Reading the Interface of a Minibinder for a MarR Family Regulator

The target is a MarR family winged helix-turn-helix transcriptional regulator from Veillonella, or possibly one domain of it. The site spans helices, strands and adjoining loops, where serines and arginines mingle with hydrophobic side chains.

Target sequence: MSNYIKQWLSLRDKEREISAALEEALRGVSHGISVNEFYALYFLHKSESEELRISDLSQKIGLSLSATSRLLSRFETNCHVIERIACADDKRGIEVRLTQVGQDVLEEALKKVNEVLANYEADLL

Starting minibinder, 86 residues: MKLFREFIKLARKFFNELDAEGLFNEEDRETSRSILRNLEKYVNGESDMNRDEAYELTKEAMYLVAAHDEEKGLELWKIIDEIKAQ

This is the structural model for those sequences.
Amino acid sequence: MSNYIKQWLSLRDKEREISAALEEALRGVSHGISVNEFYALYFLHKSESEELRISDLSQKIGLSLSATSRLLSRFETNCHVIERIACADDKRGIEVRLTQVGQDVLEEALKKVNEVLANYEADLL
Amino acid sequence: MKLFREFIKLARKFFNELDAEGLFNEEDRETSRSILRNLEKYVNGESDMNRDEAYELTKEAMYLVAAHDEEKGLELWKIIDEIKAQ
């Protein structure tokens, strides 16, 4: 019998360990941000024009629309790291965009994330 | 308080419409009901929330509606901007 479940649990435990280390490091960024908040900033940064539709962001982060809505509300209200954008076309769509403040927070967060991940380089292979 | 009551009325209408259209899953229904309950307590003086916390809930409602129907989200956005201007 192969040991697939044991190997899976080992991977799960390592992901949880790394995620916890990231959460702790990110508490020192700006007002303290969560790992999911960091992912939101990262995916906005990597998108064209640093803008995404709400549903696209939800899918990229891997959060429900409800959880994404809470995240975005807190980001706009408390940190001003994103802003709402009405799409210019006739569809009257809504996107969120990374602000300059958001870019600065992401830059600081990336330094902390990279420091943590460097300690886990062998595990990331 | 008047703008928050206006927001609650429109948000409830949109939540009901989205649910009737089959767009809400159970989490969406629970979230929308929680938002409305907390905002109603706020406007009735039955809550410990301050204005900034109530304002954050209006944004959460708007983002949830917009994720399913952007035009309805934009209508809520207009009221949110009026609340901010006060």

All structures and binding outcomes here are predictions, with no experimental measurements behind them. Each candidate is compared with its parent, the best design so far, and every replacement is in the binder.

Does p.Glu27Thr/p.Tyr55Phe strengthen or weaken the complex? Glu27, in the binder's second helix, hydrogen-bonds to target Ser64, rests against Ser66 and forms a salt bridge with Arg70; binder Tyr55 has no steady contact. The pair is predicted to weaken it greatly, and no reliable pose emerges. Threonine may be too short for glutamate's partners, though either replacement could be responsible.

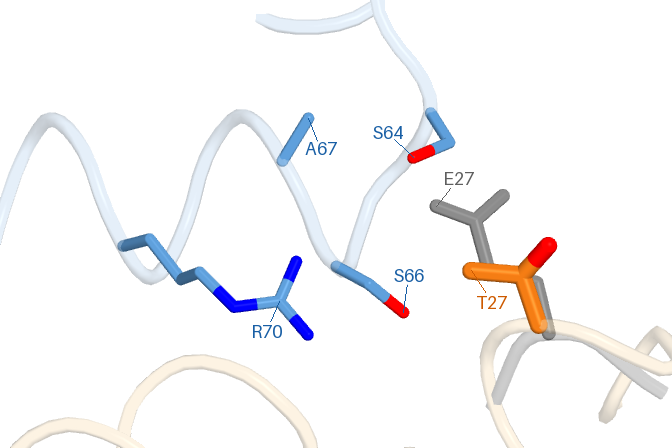
Replacement p.Glu27Thr near target Ser64, Ser66 and Arg70, with the old side chain gray, the new one orange and target residues blue. Each close-up shows one of several predicted models, with close polar atoms joined by dashes; the discussion ignores those that don't recur across predictions.

What's the likely effect of p.Glu27Met alone, at that same polar contact? Likely a large loss in binding, again without a dependable pose. Methionine has length but no carboxylate, suggesting that reach alone is insufficient.

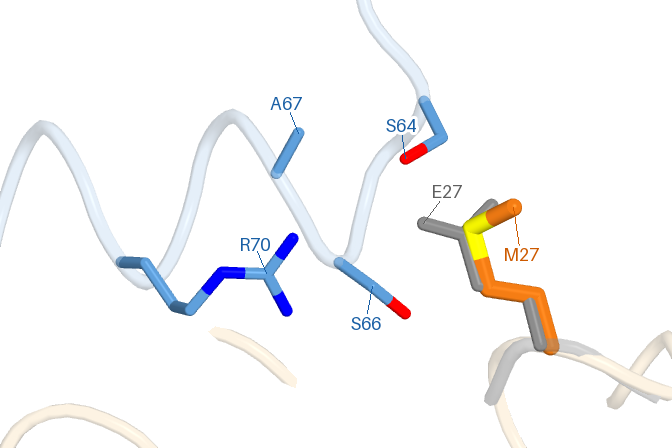
Replacement p.Glu27Met beside target Ser64, Ser66 and Arg70.

Which direction does binding move with p.Glu60Asp/p.Glu70Lys? Binder Glu60, in the third helix, pairs with target Arg70 and contacts Ser69 and Ser73; binder Glu70, in the fourth, pairs with target Arg53. Steeply downward, in the prediction, with no trustworthy placement. Shortening one acid or reversing the other's charge could be responsible.

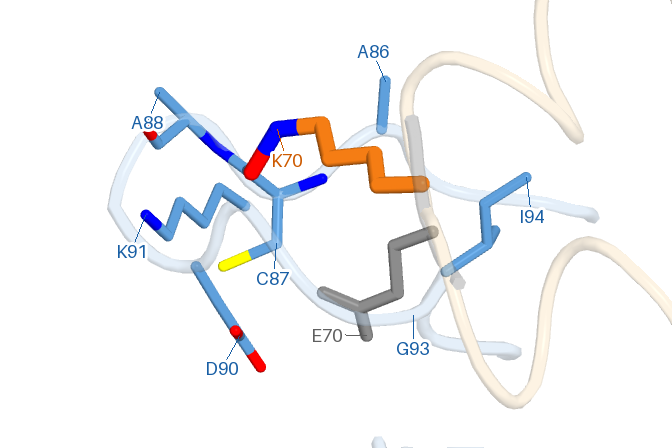
Replacement p.Glu70Lys near target Asp90, Lys91 and Gly93.

How would you describe the impact of p.His68Phe, where the histidine leans on target Leu65? Negligible, most likely. Phenylalanine keeps that contact, so either ring seems adequate. The starting design remains the parent.

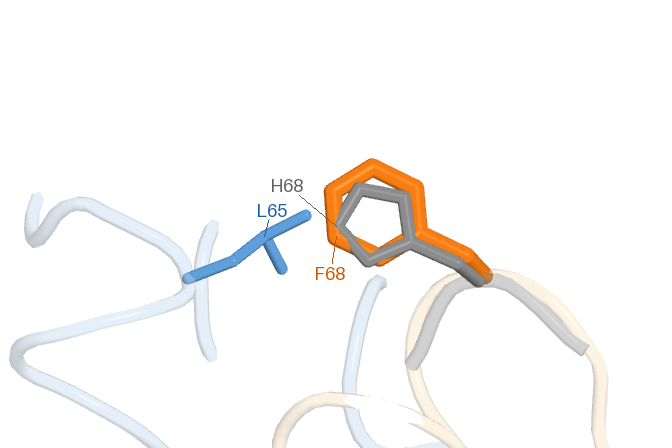
Replacement p.His68Phe beside target Leu65.

Does p.Phe14His/p.Glu60Gln strengthen or weaken the complex? Phe14, in the binder's first helix, has no steady target contact, while Glu60 bridges to target Arg70. The model says it strengthens it, making this the new parent. His14 also lacks steady contact. Gln60 loses the salt bridge but keeps its packing and its backbone hydrogen bond to target Ser73, and binder Glu71 now meets target Arg92. These contacts do not clearly explain the gain.

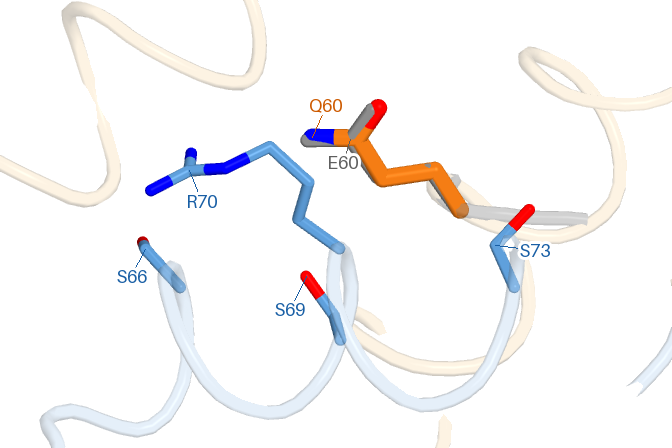
Replacement p.Glu60Gln among target Ser69, Arg70 and Ser73.

What's the likely effect of p.Gln60Arg/p.Tyr63Phe? Binder Gln60 lies against target Ser69 and Arg70. Binder Tyr63 nestles among target Ile54, Ser69, Leu72, Ser73, Arg84 and Val96, and hydrogen-bonds to Glu76. Likely a large loss in binding. The new arginine sits near the like charge of target Arg70, while phenylalanine loses Glu76 and Val96. Repulsion and the missing hydroxyl may both matter.

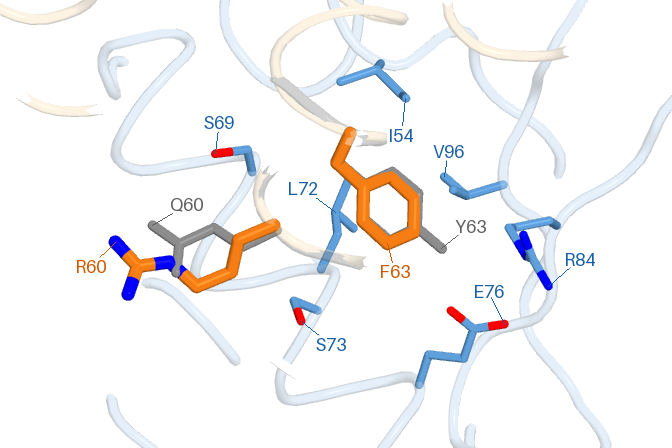
Replacements p.Gln60Arg/p.Tyr63Phe with target Ser69, Leu72, Glu76 and Val96.

Which direction does binding move with p.Trp77Met/p.Asp81Lys? In the binder's fourth helix, Trp77 covers target strand residues Arg84, Ile85, Ala86 and Ile94, and Asp81 began with a salt bridge to Arg84. The prediction points sharply downward. Methionine retains only Arg84, and lysine finds no steady partner. Losing the broad ring probably hurts, although the charge reversal may contribute.

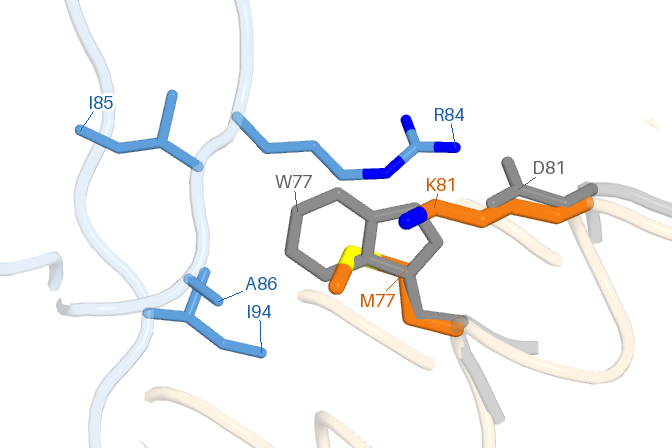
Replacements p.Trp77Met/p.Asp81Lys with target Arg84, Ile85, Ala86 and Ile94.

How would you describe the impact of p.Gln60Asn/p.Tyr63Gln, at the residues facing target Arg70 and the pocket around Leu72? Strongly negative, most likely, with no convincing pose. Asparagine shortens the reach and glutamine removes the ring, so either could undermine the central packing.

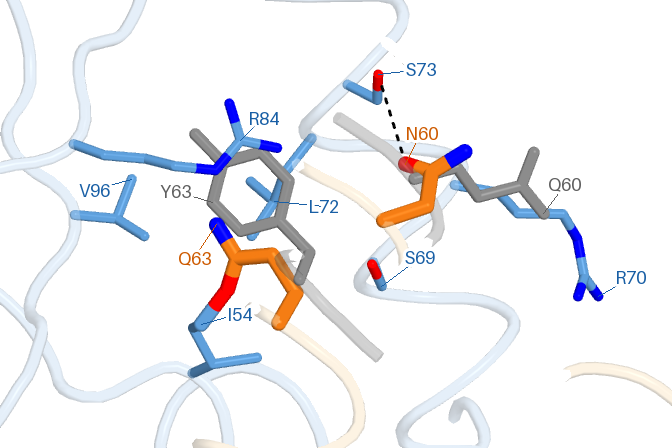
Replacements p.Gln60Asn/p.Tyr63Gln among target Ile54, Arg70 and Leu72.

Does p.Gln60Glu/p.Trp77Arg strengthen or weaken the complex? The glutamine rests on target Ser69 and Arg70, and the tryptophan covers the strands. It is expected to weaken it considerably. Glu60 regains its salt bridge. Binder Arg77 pairs with target Glu76, but approaches the positive Arg84 and abandons Ile85, Ala86 and Ile94. Since the starting design accommodates Glu60, arginine is the likelier cause.

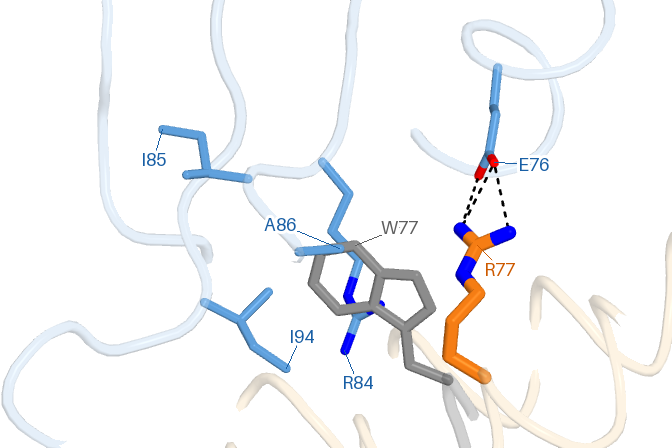
Replacement p.Trp77Arg near target Glu76, Arg84 and Ile94.

What's the likely effect of p.Ala67Gly, where a third-helix methyl group presses on target Ile54 and Leu65? Likely a gain in binding, and this becomes the parent. Glycine only grazes target Ile54, Ser55 and Leu65. Removing the methyl may relieve crowding, though the contacts alone do not establish that.

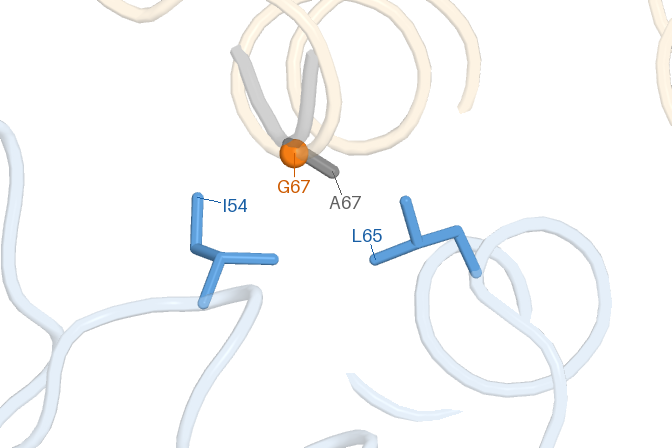
Replacement p.Ala67Gly beside target Ile54 and Leu65.

Which direction does binding move with p.Glu27Leu/p.Glu70Arg? Binder Glu27 contacts target Ser64 and Ser66. Binder Glu70 pairs with target Arg53, touches Gly93 and hydrogen-bonds to the Ile94 backbone, with the acidic Asp90 nearby. Far downward, by the prediction, and the pose is uncertain. Leucine cannot hydrogen-bond through its side chain, echoing the methionine result, but arginine may share responsibility.

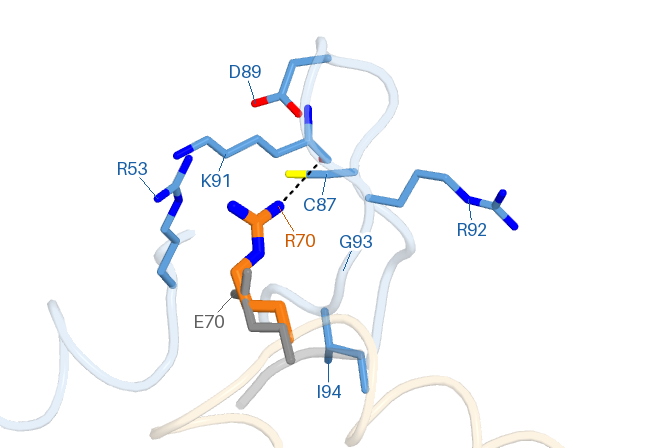
Replacement p.Glu70Arg near target Arg53, Gly93 and Ile94.

How would you describe the impact of p.Lys59Val/p.Gln60Glu? Binder Lys59 contacts target Ser73 and Thr77 and pairs with Glu76, but lies near the positive Arg84; Gln60 still rests on target Arg70. Positive, most likely, and both replacements carry forward. Valine fits against target Ser73 and Thr77, Glu60 restores its salt bridge, and binder Tyr55 now touches Thr77. Less positive charge plausibly suits this arginine-rich surface, but neither replacement earns separate credit.

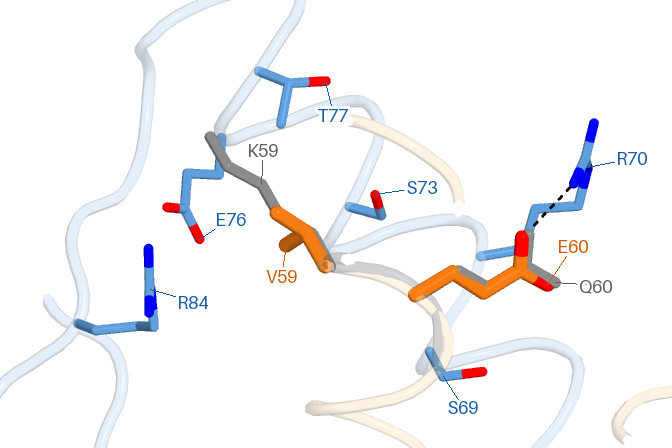
Replacements p.Lys59Val/p.Gln60Glu with target Arg70, Ser73, Thr77 and Arg84.

Does p.Asp28Ala/p.Tyr63Gln strengthen or weaken the complex? Binder Asp28 hydrogen-bonds to target Ser66, and Tyr63 fills its pocket. The computed complex is much weaker, with no reliable arrangement. Removing a polar anchor, the aromatic ring or both could explain this.

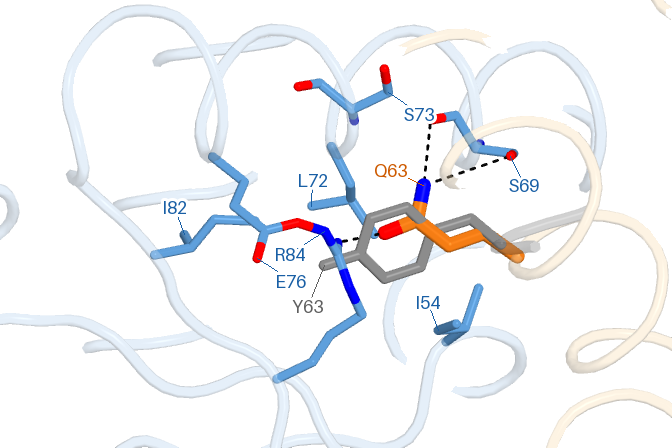
Replacement p.Tyr63Gln among target Ile54, Leu72, Glu76 and Arg84.

What's the likely effect of p.Tyr63Ile alone, in that pocket bordered by target Glu76? Likely a loss in binding. Isoleucine keeps target Ile54, Ser69, Leu72 and Ser73 but misses Glu76, Arg84 and Val96, and binder Glu60 loses its salt bridge. Hydrophobicity apparently cannot substitute for tyrosine's reach and hydroxyl.

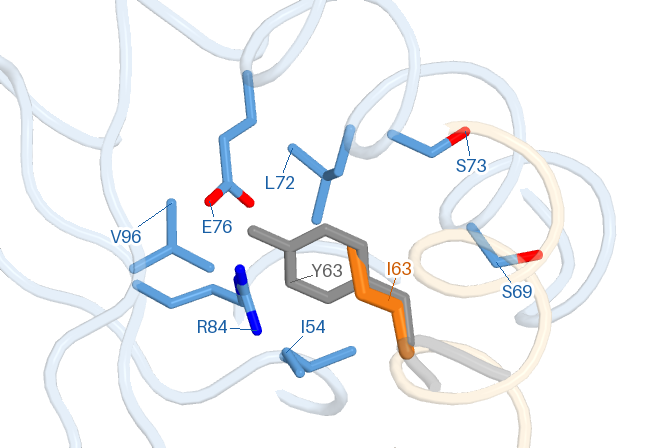
Replacement p.Tyr63Ile with target Ile54, Leu72, Glu76 and Val96.

Which direction does binding move with p.Ala66Gly/p.Glu70Ser? Binder Ala66 brushes target Ile54 and Ile94, while Glu70 holds target Arg53, Gly93 and Ile94. Nowhere; predicted binding stays about flat, and the parent stands. Glycine brushes the same residues and serine keeps only Gly93, so the Arg53 salt bridge seems dispensable in this combination.

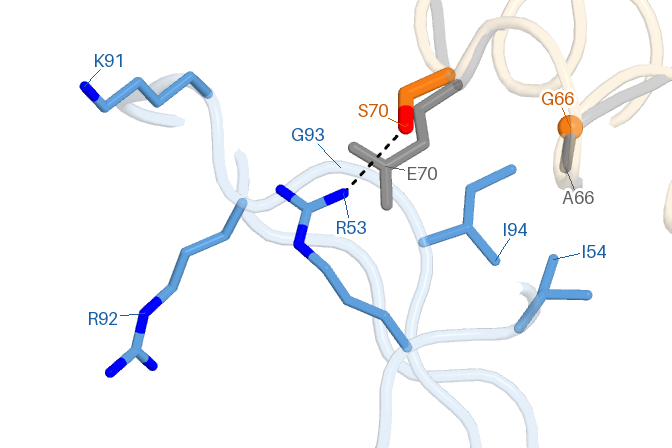
Replacements p.Ala66Gly/p.Glu70Ser near target Arg53, Ile54, Gly93 and Ile94.

How would you describe the impact of p.Glu56Arg/p.Gly73Ala? Binder Glu56 hydrogen-bonds with target Ser73 and Asn78, and binder Gly73 skims target Ile94. Negligible, most likely, so neither is kept. Arginine bonds to target Ser73 and lies along Arg74 and Thr77, perhaps offsetting repulsion from Arg74. Alanine still only skims Ile94.

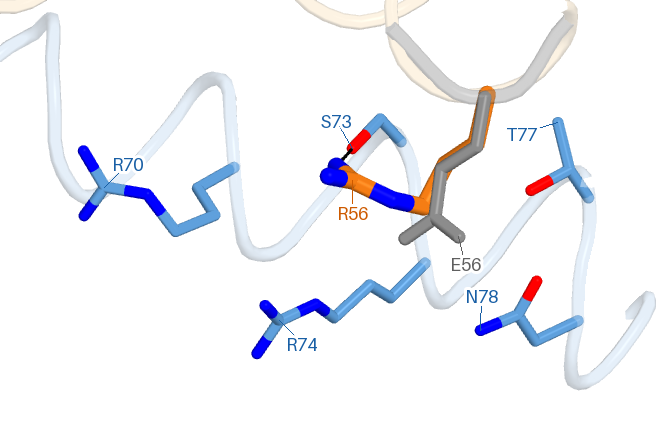
Replacement p.Glu56Arg near target Ser73, Arg74, Thr77 and Asn78.

Does p.Tyr55Met/p.Glu70Arg strengthen or weaken the complex? Binder Tyr55 leans on target Thr77, and Glu70 pairs with target Arg53. It is predicted to weaken it, so the parent stays. Methionine loses Thr77, while arginine trades Arg53 for backbone hydrogen bonds to target Cys87, Asp90 and Gly93. Those bonds apparently cannot offset the lost packing, the added positive charge, or both.

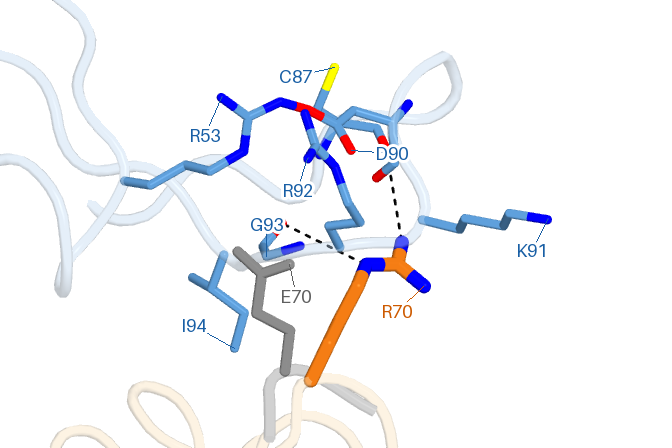
Replacement p.Glu70Arg with target Arg53, Cys87, Asp90 and Gly93.

The best design therefore carries p.Phe14His/p.Lys59Val/p.Ala67Gly, with position 60 back at glutamate. It is predicted to bind far better than the start, with a confidently modelled interface.

Final sequence: MKLFREFIKLARKHFNELDAEGLFNEEDRETSRSILRNLEKYVNGESDMNRDEAYELTVEAMYLVAGHDEEKGLELWKIIDEIKAQ

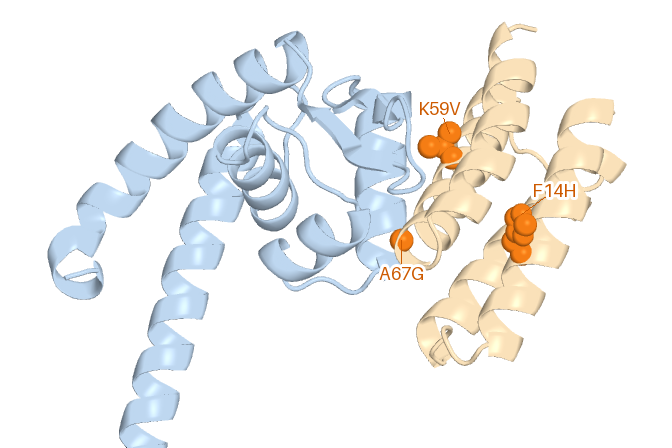
The final complex, with the target pale blue, the binder pale orange and side chains differing from the start as orange spheres.

What does this target want from a binder? The predictions favor Tyr63 filling the pocket around target Leu72 and bonding to Glu76, and Trp77 spread across the target strands. They favor polar side chains, Glu27, Asp28 and Thr31, facing target Ser64 and Ser66, though only Glu27 is tested alone. Binder position 60 suits glutamate or glutamine against target Arg70, position 67 suits glycine, and position 59 suits valine alongside Glu60. Binder positions 56, 66, 68 and 73 look more forgiving, and position 70 accepts serine when paired with Gly66.

The predictions discourage giving up the carboxylate at binder position 27, replacing the aromatic anchors at 63 and 77, or shortening position 60. They also disfavor positive charge at binder positions 60, 70, 77 and 81, near the target's arginines, although that evidence comes entirely from paired replacements.